Antibody variants against a HicA family toxin

The target is an addiction module toxin of the HicA family, from Bacteroidota.

Target sequence: MVKSSEFHRSIRKKGKKRGWYWTKESEGSHRIYKDKNGIRYPVPYHGAKEMDEGLRKKIIRDMELE

Starting antibody Fv, numbered sequentially along each chain: VH: EVQLVQSGAEVKKPGASVKVSCKASGYGFTSYSYHWVRQAPGQGLEWIGGIIPKLGQTIYRRKFQGRVTMTADTSTSTVYMELSSLRSEDTAVYYCARAELNAFDYWGQGTLVTVSS VL: DVQVTQSPSSLSASVGDRVTITCRSSQSLRGDSGKNILSWYLHKPGKAPQLLIYEASKRASGVPDRFSGSGSGTDFTLTISSLQPEDFATYYCMQNLIDPYTFGQGTKVEIK

The predicted pose of the binder on its target:
């Protein structure tokens, strides 16, 4: 089980190949990430709330996180 | 070899529209974002906006919102920028650029757009 | 919007001189990955801009080693260690951490 905040902290470590970083922008509850090629990906942020497992797996696949 | 090849120069009257094309060569067209940057005579570089073909998303600088439309055709690996309601201050060289390396690593040759009455 | 201010606006220098151009951002350009999302470009009249430095300090492919970048956060520097005749150009820094992407106003380098 993974909290939203923990997942967001892991994006930098697991997304090194794509170079994902948080743009300091948000759209509603979503933080906007950008990779080194300018591709944007919105990831929901809900602090200490646990993430839905299906959503987490989809994001890992789409952002190519290890 | 990566190249971005733009359409030719345009001369337009105020109030008209212009559509500039930028064809990308090489593999991986949808792996990148593409951006438009202009330089008016005697001025610096100004980012207009960008398009993410994979997601069909566009991002425009606020001053151009409502006048600019960017599109992509993945079958031809081409991005387009259309600027409407042209004014004399829109006279500039318009560049397309590819984003990689957290930067713009390849640029088109530029397209001069002249707006005169 | 993030303002990016270059200094100086122009300079004249001789072949062989060391040239330093600075770029100051109104906000930190250091992303949460620790990378500074700031790049430097060379632009000559009638030609497309050319990427020189990406991520503040990394040289793009094919760029001579006399070009170097340094700095972090809000303060960045492009250095040309030994100016060559072909380095006559206008230099721009750009930030693309925060939308909209913004360029410095440019630094024109004239060689005598």
């Amino acid at each position: 089980m993974v909290k939203s905040s923990e997942f967001h902290r892991s994006i930098r470590k697991k997304g090194k190949k794509r170079g994902w970083y948080w743009t300091k922008e948000s759209e509603g509850s979503h933080r906007i990430y950008k990779d080194k090629n300018g591709i944007r990906y919105p990831v929901p942020y809900h602090g200490a709330k646990e993430m839905d497992e299906g959503l987490r797996k989809k994001i890992i696949r789409d952002m190519e996180l290890e | 070899e990566v190249q971005l090849v733009q359409s030719g120069a345009e001369v337009k009257k105020p109030g008209a529209s212009v559509k500039v094309s930028c064809k990308a060569s090489g593999y991986g067209f949808t792996s990148y974002s593409y951006h438009w940057v202009r330089q008016a005579p005697g001025q610096g570089l100004e980012w207009i906006g960008g398009i993410i073909p994979k997601l069909g998303q566009t991002i425009y600088r606020r001053k151009f919102q409502g006048r600019v439309t960017m599109t992509a055709d993945t079958s031809t690996s081409t991005v387009y920028m259309e600027l409407s309601s042209l004014r004399s201050e829109d006279t500039a060289v318009y560049y397309c650029a590819r984003a990689e390396l957290n930067a713009f690593d390849y640029w088109g040759q530029g397209t001069l757009v002249t707006v005169s009455s | 919007d993030v303002q990016v201010t270059q200094s100086p606006s122009s300079l004249s220098a001789s072949v062989g001189d060391r040239v330093t151009i600075t770029c100051r951002s109104s906000q930190s350009l250091r992303g949460d990955s620790g990378k500074n999302i700031l790049s430097w470009y060379l632009h000559k009249p009638g030609k497309a801009p050319q990427l020189l430095i990406y991520e503040a300090s990394k040289r793009a492919s094919g760029v001579p080693d006399r070009f170097s970048g340094s700095g972090s956060g809000t303060d960045f520097t492009l250095t040309i260690s030994s100016l060559q005749p072909e380095d006559f150009a206008t230099y721009y820094c750009m930030q693309n951490l925060i939308d909209p992407y913004t360029f410095g106003q440019g630094t024109k380098v004239e060689i005598k």

All structures and outcomes here are computed predictions, and none has been tested by experiment.

The first design makes two light-chain replacements, S to E at position 33 and D to L at position 99. S33 grazes target R12, W20 and Y21, while D99 forms salt bridges with target K34 and R40 near the like-charged E25. Predicted binding comes out about equal to the start, which remains the baseline. E33 rests against target R12 and Y21, and L99 lies on target R40 with a backbone hydrogen bond to E25. Relief from repulsion may offset the lost salt bridges.

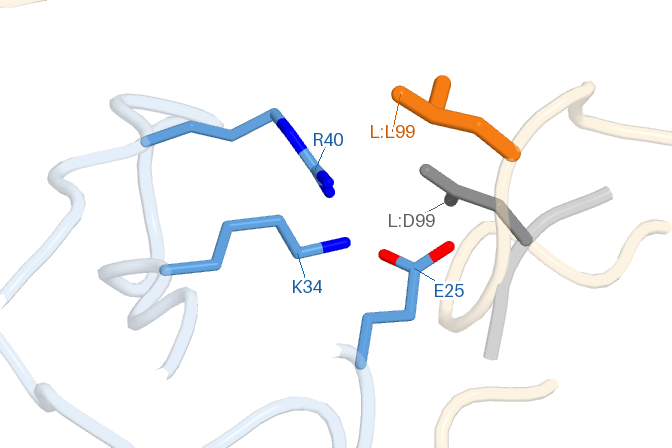
Light-chain D to L at position 99 by target E25, K34 and R40, with the old side chain gray, the new one orange and the target blue. In every panel, a dashed line is a polar contact in that particular model; the text follows the consensus of the predictions, so the two can differ.

Next come heavy-chain S to V at position 33 and L to Y at position 101. S33 hydrogen-bonds to the backbone of target N37 and touches G38, and L101 pairs backbone to backbone with target K36. The result is a predicted binder inferior to the baseline. No reliable pose emerges, but valine lacks serine's hydroxyl, a plausible cost.

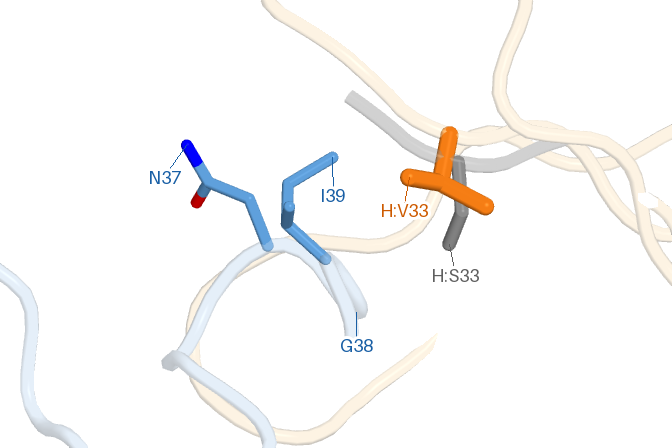
Heavy-chain S to V at position 33, overlaid on the baseline pose, with target N37, G38 and I39.

Heavy-chain N to V at position 102 is paired with light-chain D to L at position 32. N102 holds target K36, while D32 contacts target R12 and Y21 and hydrogen-bonds to the W22 backbone. Modelled binding deteriorates. The placement is uncertain, though both replacements remove polar groups that may suit this site.

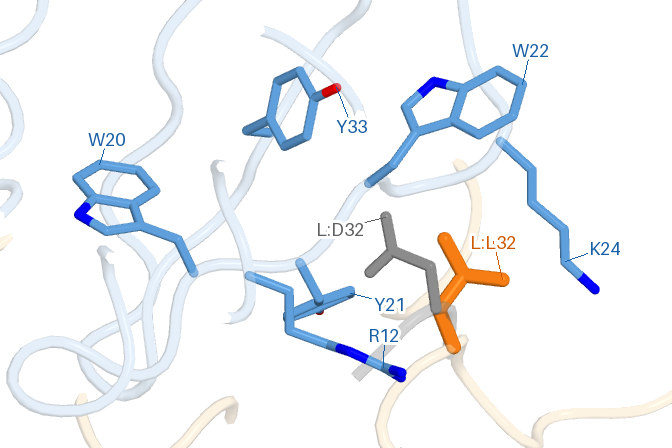
Light-chain D to L at position 32, near target R12, Y21 and W22.

Another design takes heavy-chain Q to E at position 57, at the fringe of target R40, and L to W at position 101, the backbone partner of target K36. Its predicted binding strength shrinks. Without a dependable pose, the cause stays open.

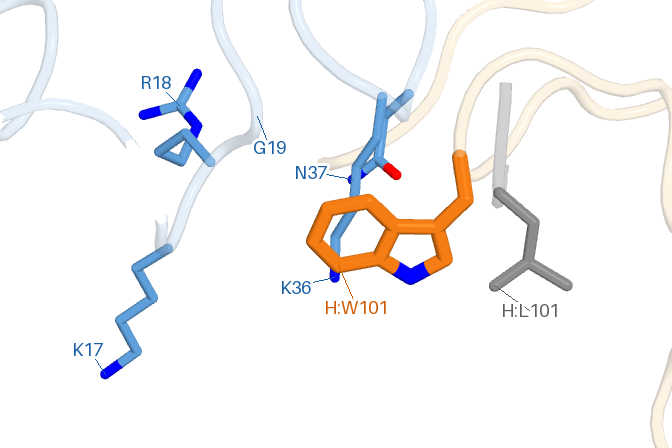
Heavy-chain L to W at position 101, overlaid on the baseline pose, with target R18, K36 and N37.

Heavy-chain S to V at position 33 returns with heavy-chain A to I at position 99. The serine bonds to target N37, and the alanine only brushes target K36, N37 and G38. The pair pushes computed binding downward. The complex is poorly defined, and the missing hydroxyl is again a suspect.

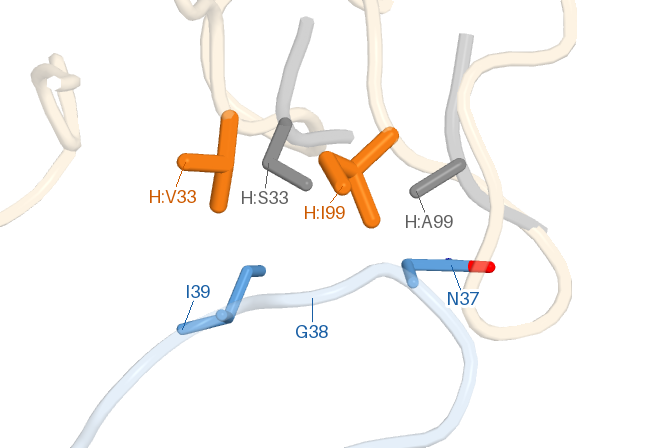
Heavy-chain S to V at position 33 and A to I at position 99, by target N37, G38 and I39.

Two heavy-chain serines that hydrogen-bond to target N37 now change together, S to D at position 31 and S to V at position 33. This form is predicted to grip less tightly and has no trustworthy pose. Valine at 33 has now fared poorly with different partners, which suggests it is the common cause.

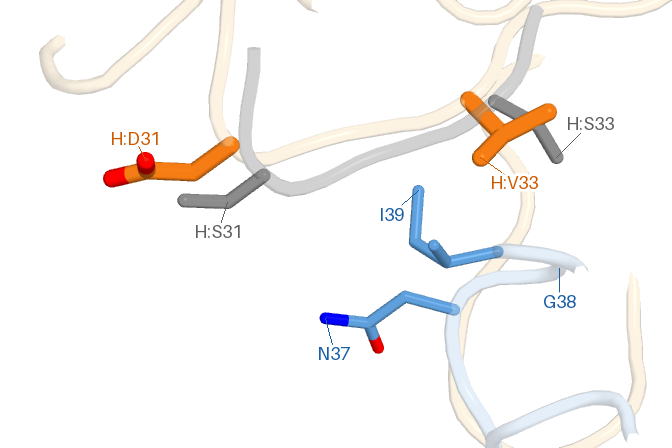
Heavy-chain S to D at position 31 and S to V at position 33, overlaid on the baseline pose, with target N37, G38 and I39.

The next replacements are heavy-chain Y to S at position 32 and L to D at position 101. Y32 leans on target N37, and L101 bonds to the target K36 backbone. Predicted binding comes out weaker than the baseline. The new contacts are unclear, but serine probably cannot cover N37 as a ring does.

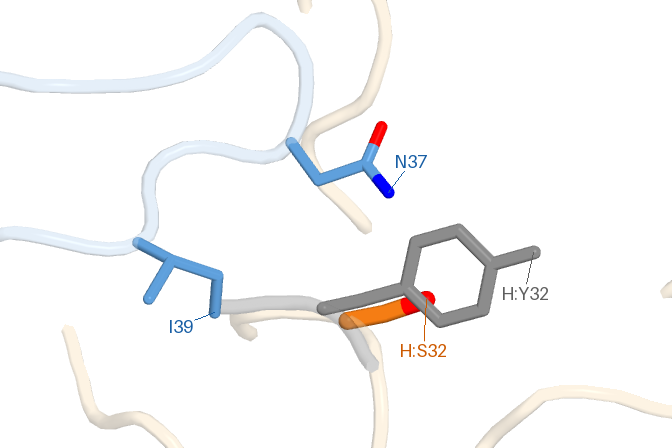
Heavy-chain Y to S at position 32, overlaid on the baseline pose, with target N37 and I39.

A light-chain design combines D to N at position 32 with S to G at position 33. D32 meets target R12, Y21 and W22, and S33 skims the same patch. Modelled binding is on par with the baseline, which is kept. N32 lies against target W22 and preserves the hydrogen bond to its backbone, so shape and polarity may matter more here than charge.

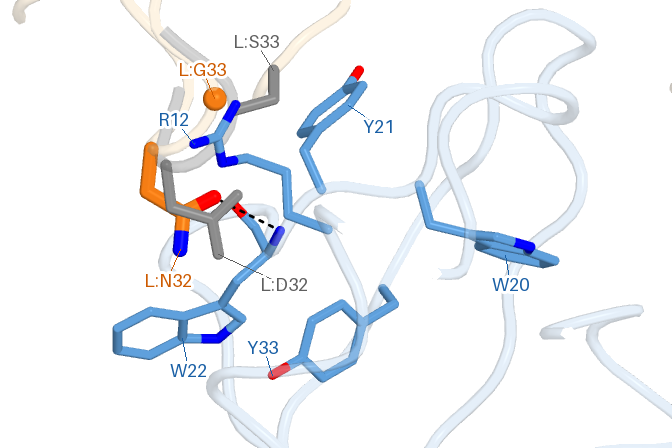
Light-chain D to N at position 32 and S to G at position 33, near target R12, Y21 and W22.

Heavy-chain K to R at position 54 comes with heavy-chain A to I at position 99. K54 has no lasting contact, and A99 scarcely reaches target K36, N37 and G38. Predicted binding improves, and this design becomes the baseline. R54 forms a salt bridge with target E64 and a hydrogen bond to the D62 backbone, despite the nearby positive R18. I99 fits against target N37 and G38, and heavy-chain S33 gains a bond to the G38 backbone. Arginine's reach and isoleucine's bulk may both help.

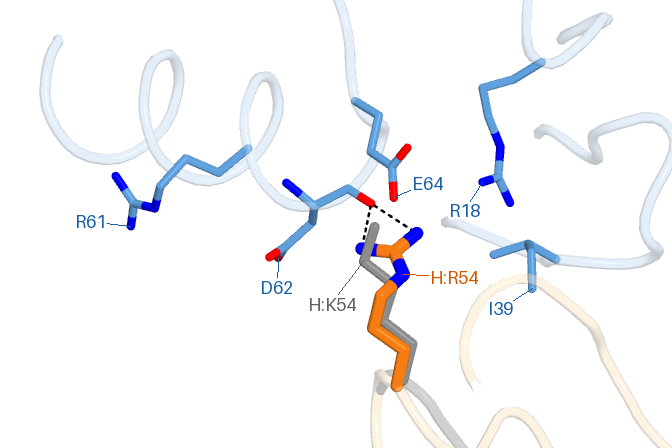
Heavy-chain K to R at position 54, with the earlier binder overlaid on the new pose, by target R18, D62 and E64.

On this baseline, heavy-chain I to W at position 52 joins light-chain L to Q at position 97. I52 sits on target I39 and R40, while L97 touches target Y21 and T23 and has a backbone bond to K34. Computed binding strength falls. W52 instead meets target E27, H30 and P42, Q97 loses steady contact, and heavy-chain R54 lets go of target D62. The large ring may displace the binder.

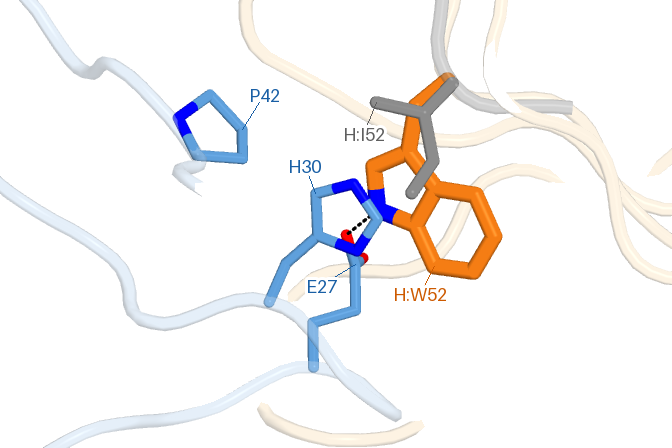
Heavy-chain I to W at position 52, with the earlier binder overlaid on the new pose, by target E27, H30 and P42.

The following design makes heavy-chain I to A at position 99 and light-chain G to Y at position 31. I99 covers target N37 and G38, and G31 grazes target Y21, W22 and K24. Together they push predicted binding down. A99 hardly reaches the target, while Y31 settles on target Y21 and light-chain D32 trades its Y21 and W22 contacts for a salt bridge to target K24. Either lost packing or that rearrangement could be responsible.

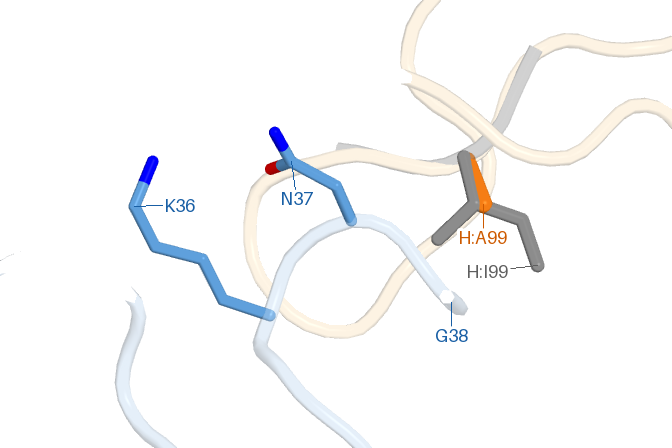
Heavy-chain I to A at position 99, by target K36, N37 and G38.

Both chains now change at position 33, heavy-chain S to V and light-chain S to Q. The former serine bonds to the backbone of target N37 and G38, and the latter only brushes target R12 and Y21. This form is expected to grip far less tightly. No pose is reliable, but the result matches the earlier valine designs.

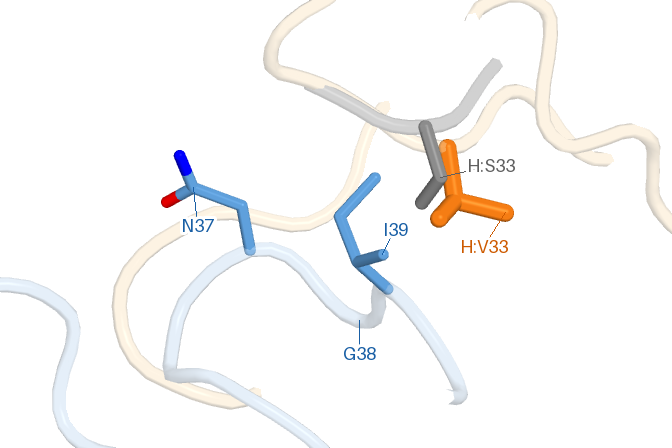
Heavy-chain S to V at position 33, by target N37, G38 and I39.

Heavy-chain S to A at position 33, facing target N37 and G38, is tried with light-chain I to W at position 37, where isoleucine touches target Y21. Predicted binding comes out far weaker, with the geometry unresolved. Since alanine is small, hydroxyl loss explains the position 33 series better than crowding does, although the tryptophan could also be at fault.

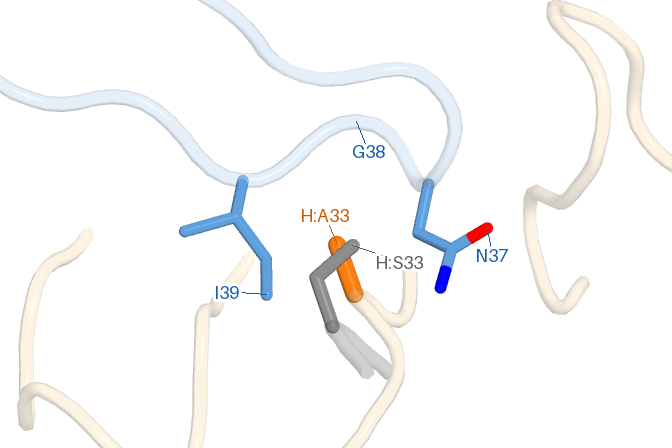
Heavy-chain S to A at position 33, by target N37, G38 and I39.

Next are heavy-chain I to L at position 52 and light-chain I to V at position 98. I52 contacts target I39 and R40, and I98 contacts target E25. The modelled binder is inferior to the baseline. L52 keeps the same partners, but V98 barely reaches E25, and heavy-chain R54 loses its bond to target D62. Small changes in shape seem to loosen the wider fit.

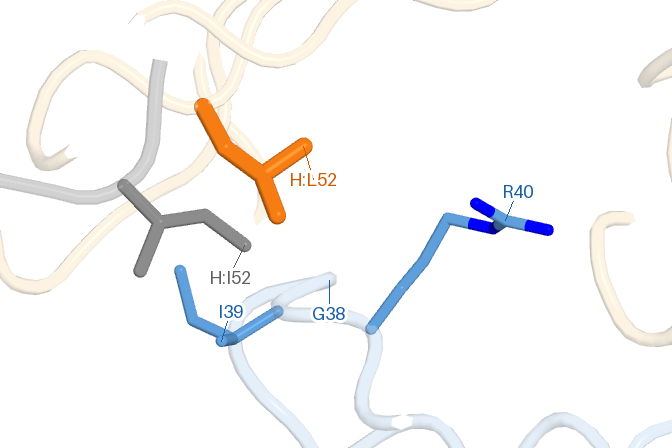
Heavy-chain I to L at position 52, by target G38, I39 and R40.

Heavy-chain E to H at position 100 accompanies light-chain L to V at position 97. E100 only skirts target K36 and N37, while L97 meets target Y21, T23 and K34. Predicted binding improves greatly, making this the baseline. H100 lies along target K36 and hydrogen-bonds to N37. V97 gives up target Y21 but keeps T23 and the backbone bond to K34. The new contacts point to histidine, whose ring can both pack and hydrogen-bond, though neither replacement is tested alone.

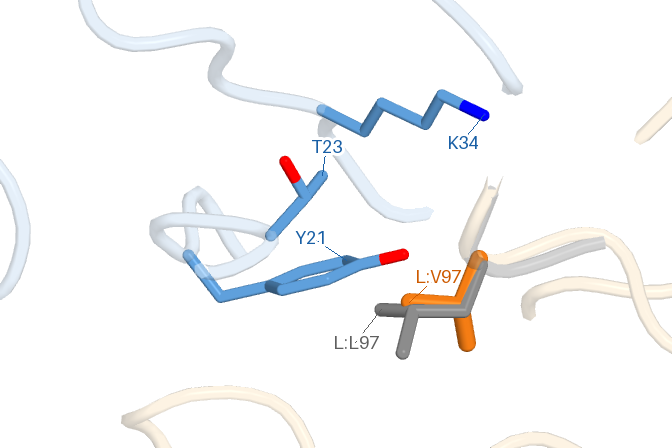
Light-chain L to V at position 97, by target Y21, T23 and K34.

From there, a design makes heavy-chain Y to V at position 32 and I to N at position 99. Both old residues press on target N37, and I99 also on G38. Computed binding strength shrinks sharply. The pose is in doubt, but losing an aromatic ring and a nonpolar side chain plausibly leaves that target loop poorly enclosed.

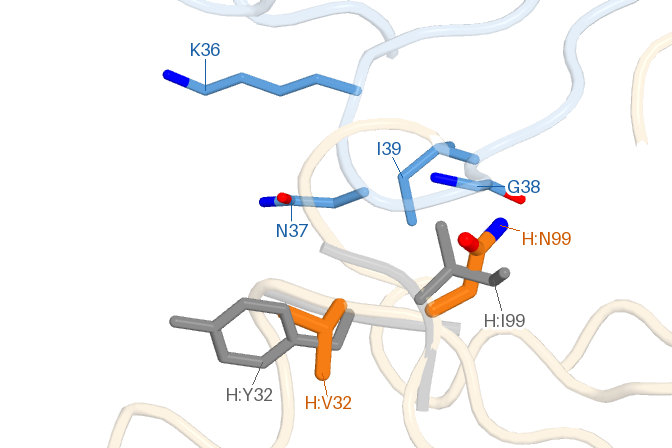
Heavy-chain Y to V at position 32 and I to N at position 99, overlaid on the baseline pose, with target N37 and G38.

Heavy-chain L to Y at position 101 is now combined with light-chain D to Q at position 32. L101 pairs with the target K36 backbone, and D32 has a salt bridge to target R12 and hydrogen bonds to W22. This drives predicted binding far downward. Y101 keeps its backbone bond, whereas Q32 merely rests on target W22 and K24, and light-chain V97 slips off target T23. Glutamine may be too long to reproduce the aspartate's bonds.

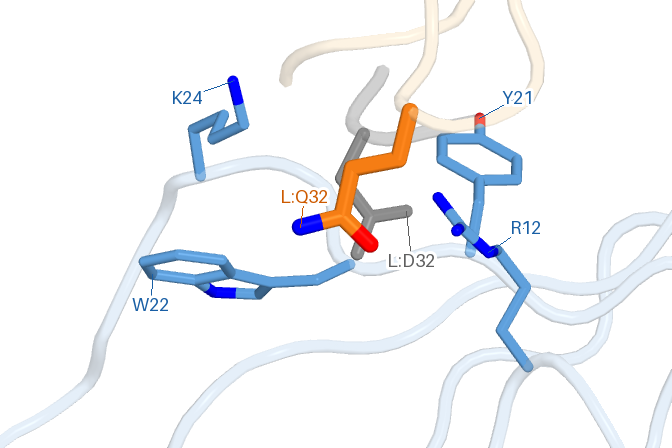
Light-chain D to Q at position 32, by target R12, W22 and K24.

Another pairing is heavy-chain I to L at position 52, over target I39 and R40, with light-chain I to T at position 37, against target Y21. This form is predicted to hold the target far less tightly. There is no dependable pose to explain why, although both replacements could weaken nonpolar packing.

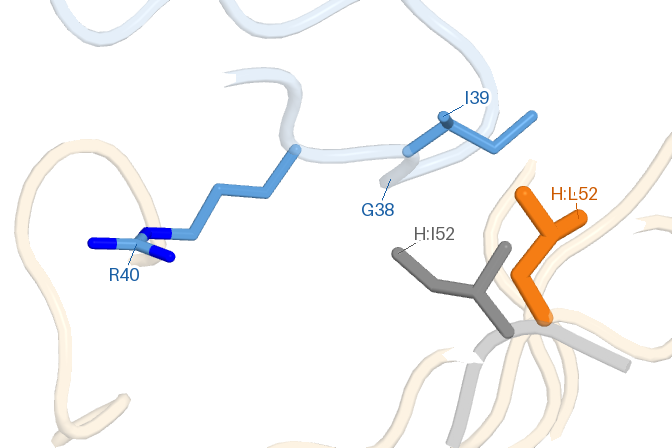
Heavy-chain I to L at position 52, by target G38, I39 and R40.

The best design overall carries heavy-chain R54, I99 and H100 and light-chain V97. It is predicted to bind far better than the start, with moderate confidence in its interface.

Its sequence is: VH: EVQLVQSGAEVKKPGASVKVSCKASGYGFTSYSYHWVRQAPGQGLEWIGGIIPRLGQTIYRRKFQGRVTMTADTSTSTVYMELSSLRSEDTAVYYCARIHLNAFDYWGQGTLVTVSS VL: DVQVTQSPSSLSASVGDRVTITCRSSQSLRGDSGKNILSWYLHKPGKAPQLLIYEASKRASGVPDRFSGSGSGTDFTLTISSLQPEDFATYYCMQNVIDPYTFGQGTKVEIK

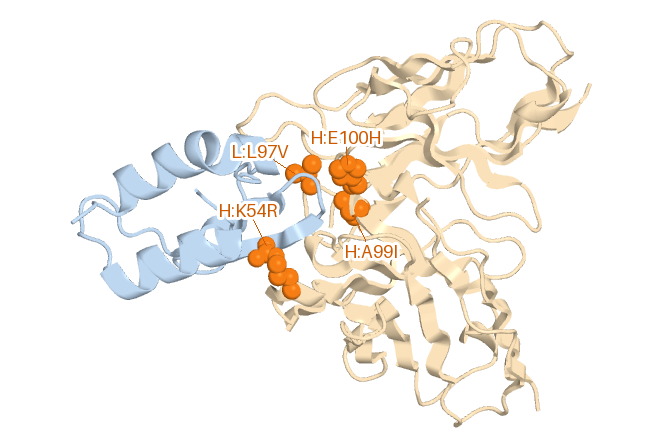
The whole final complex, with the target pale blue, the binder pale orange and side chains that differ from the start as orange spheres.

The predictions favor a binder that closely surrounds target K36, N37 and G38. That means heavy-chain serine at 33 for hydrogen bonding, an aromatic ring at 32, nonpolar isoleucine at 99 and histidine at 100, with L101 and N102 pairing with the target backbone. Nearby, they favor heavy-chain isoleucine at 52 against target I39 and R40, and arginine at 54 reaching target D62 and E64.

The preferred light-chain residues are a short polar one at 32, aspartate or perhaps asparagine, for target W22, and branched nonpolar ones at 37, 97 and 98 for target Y21, T23 and E25. Light-chain positions 33 and 99 appear more tolerant. The predictions discourage removing the hydroxyl at heavy-chain 33, reshaping heavy-chain 52, placing aromatic or acidic residues at heavy-chain 101, and using leucine or glutamine at light-chain 32. Because the replacements come in pairs, each single-position preference remains an inference.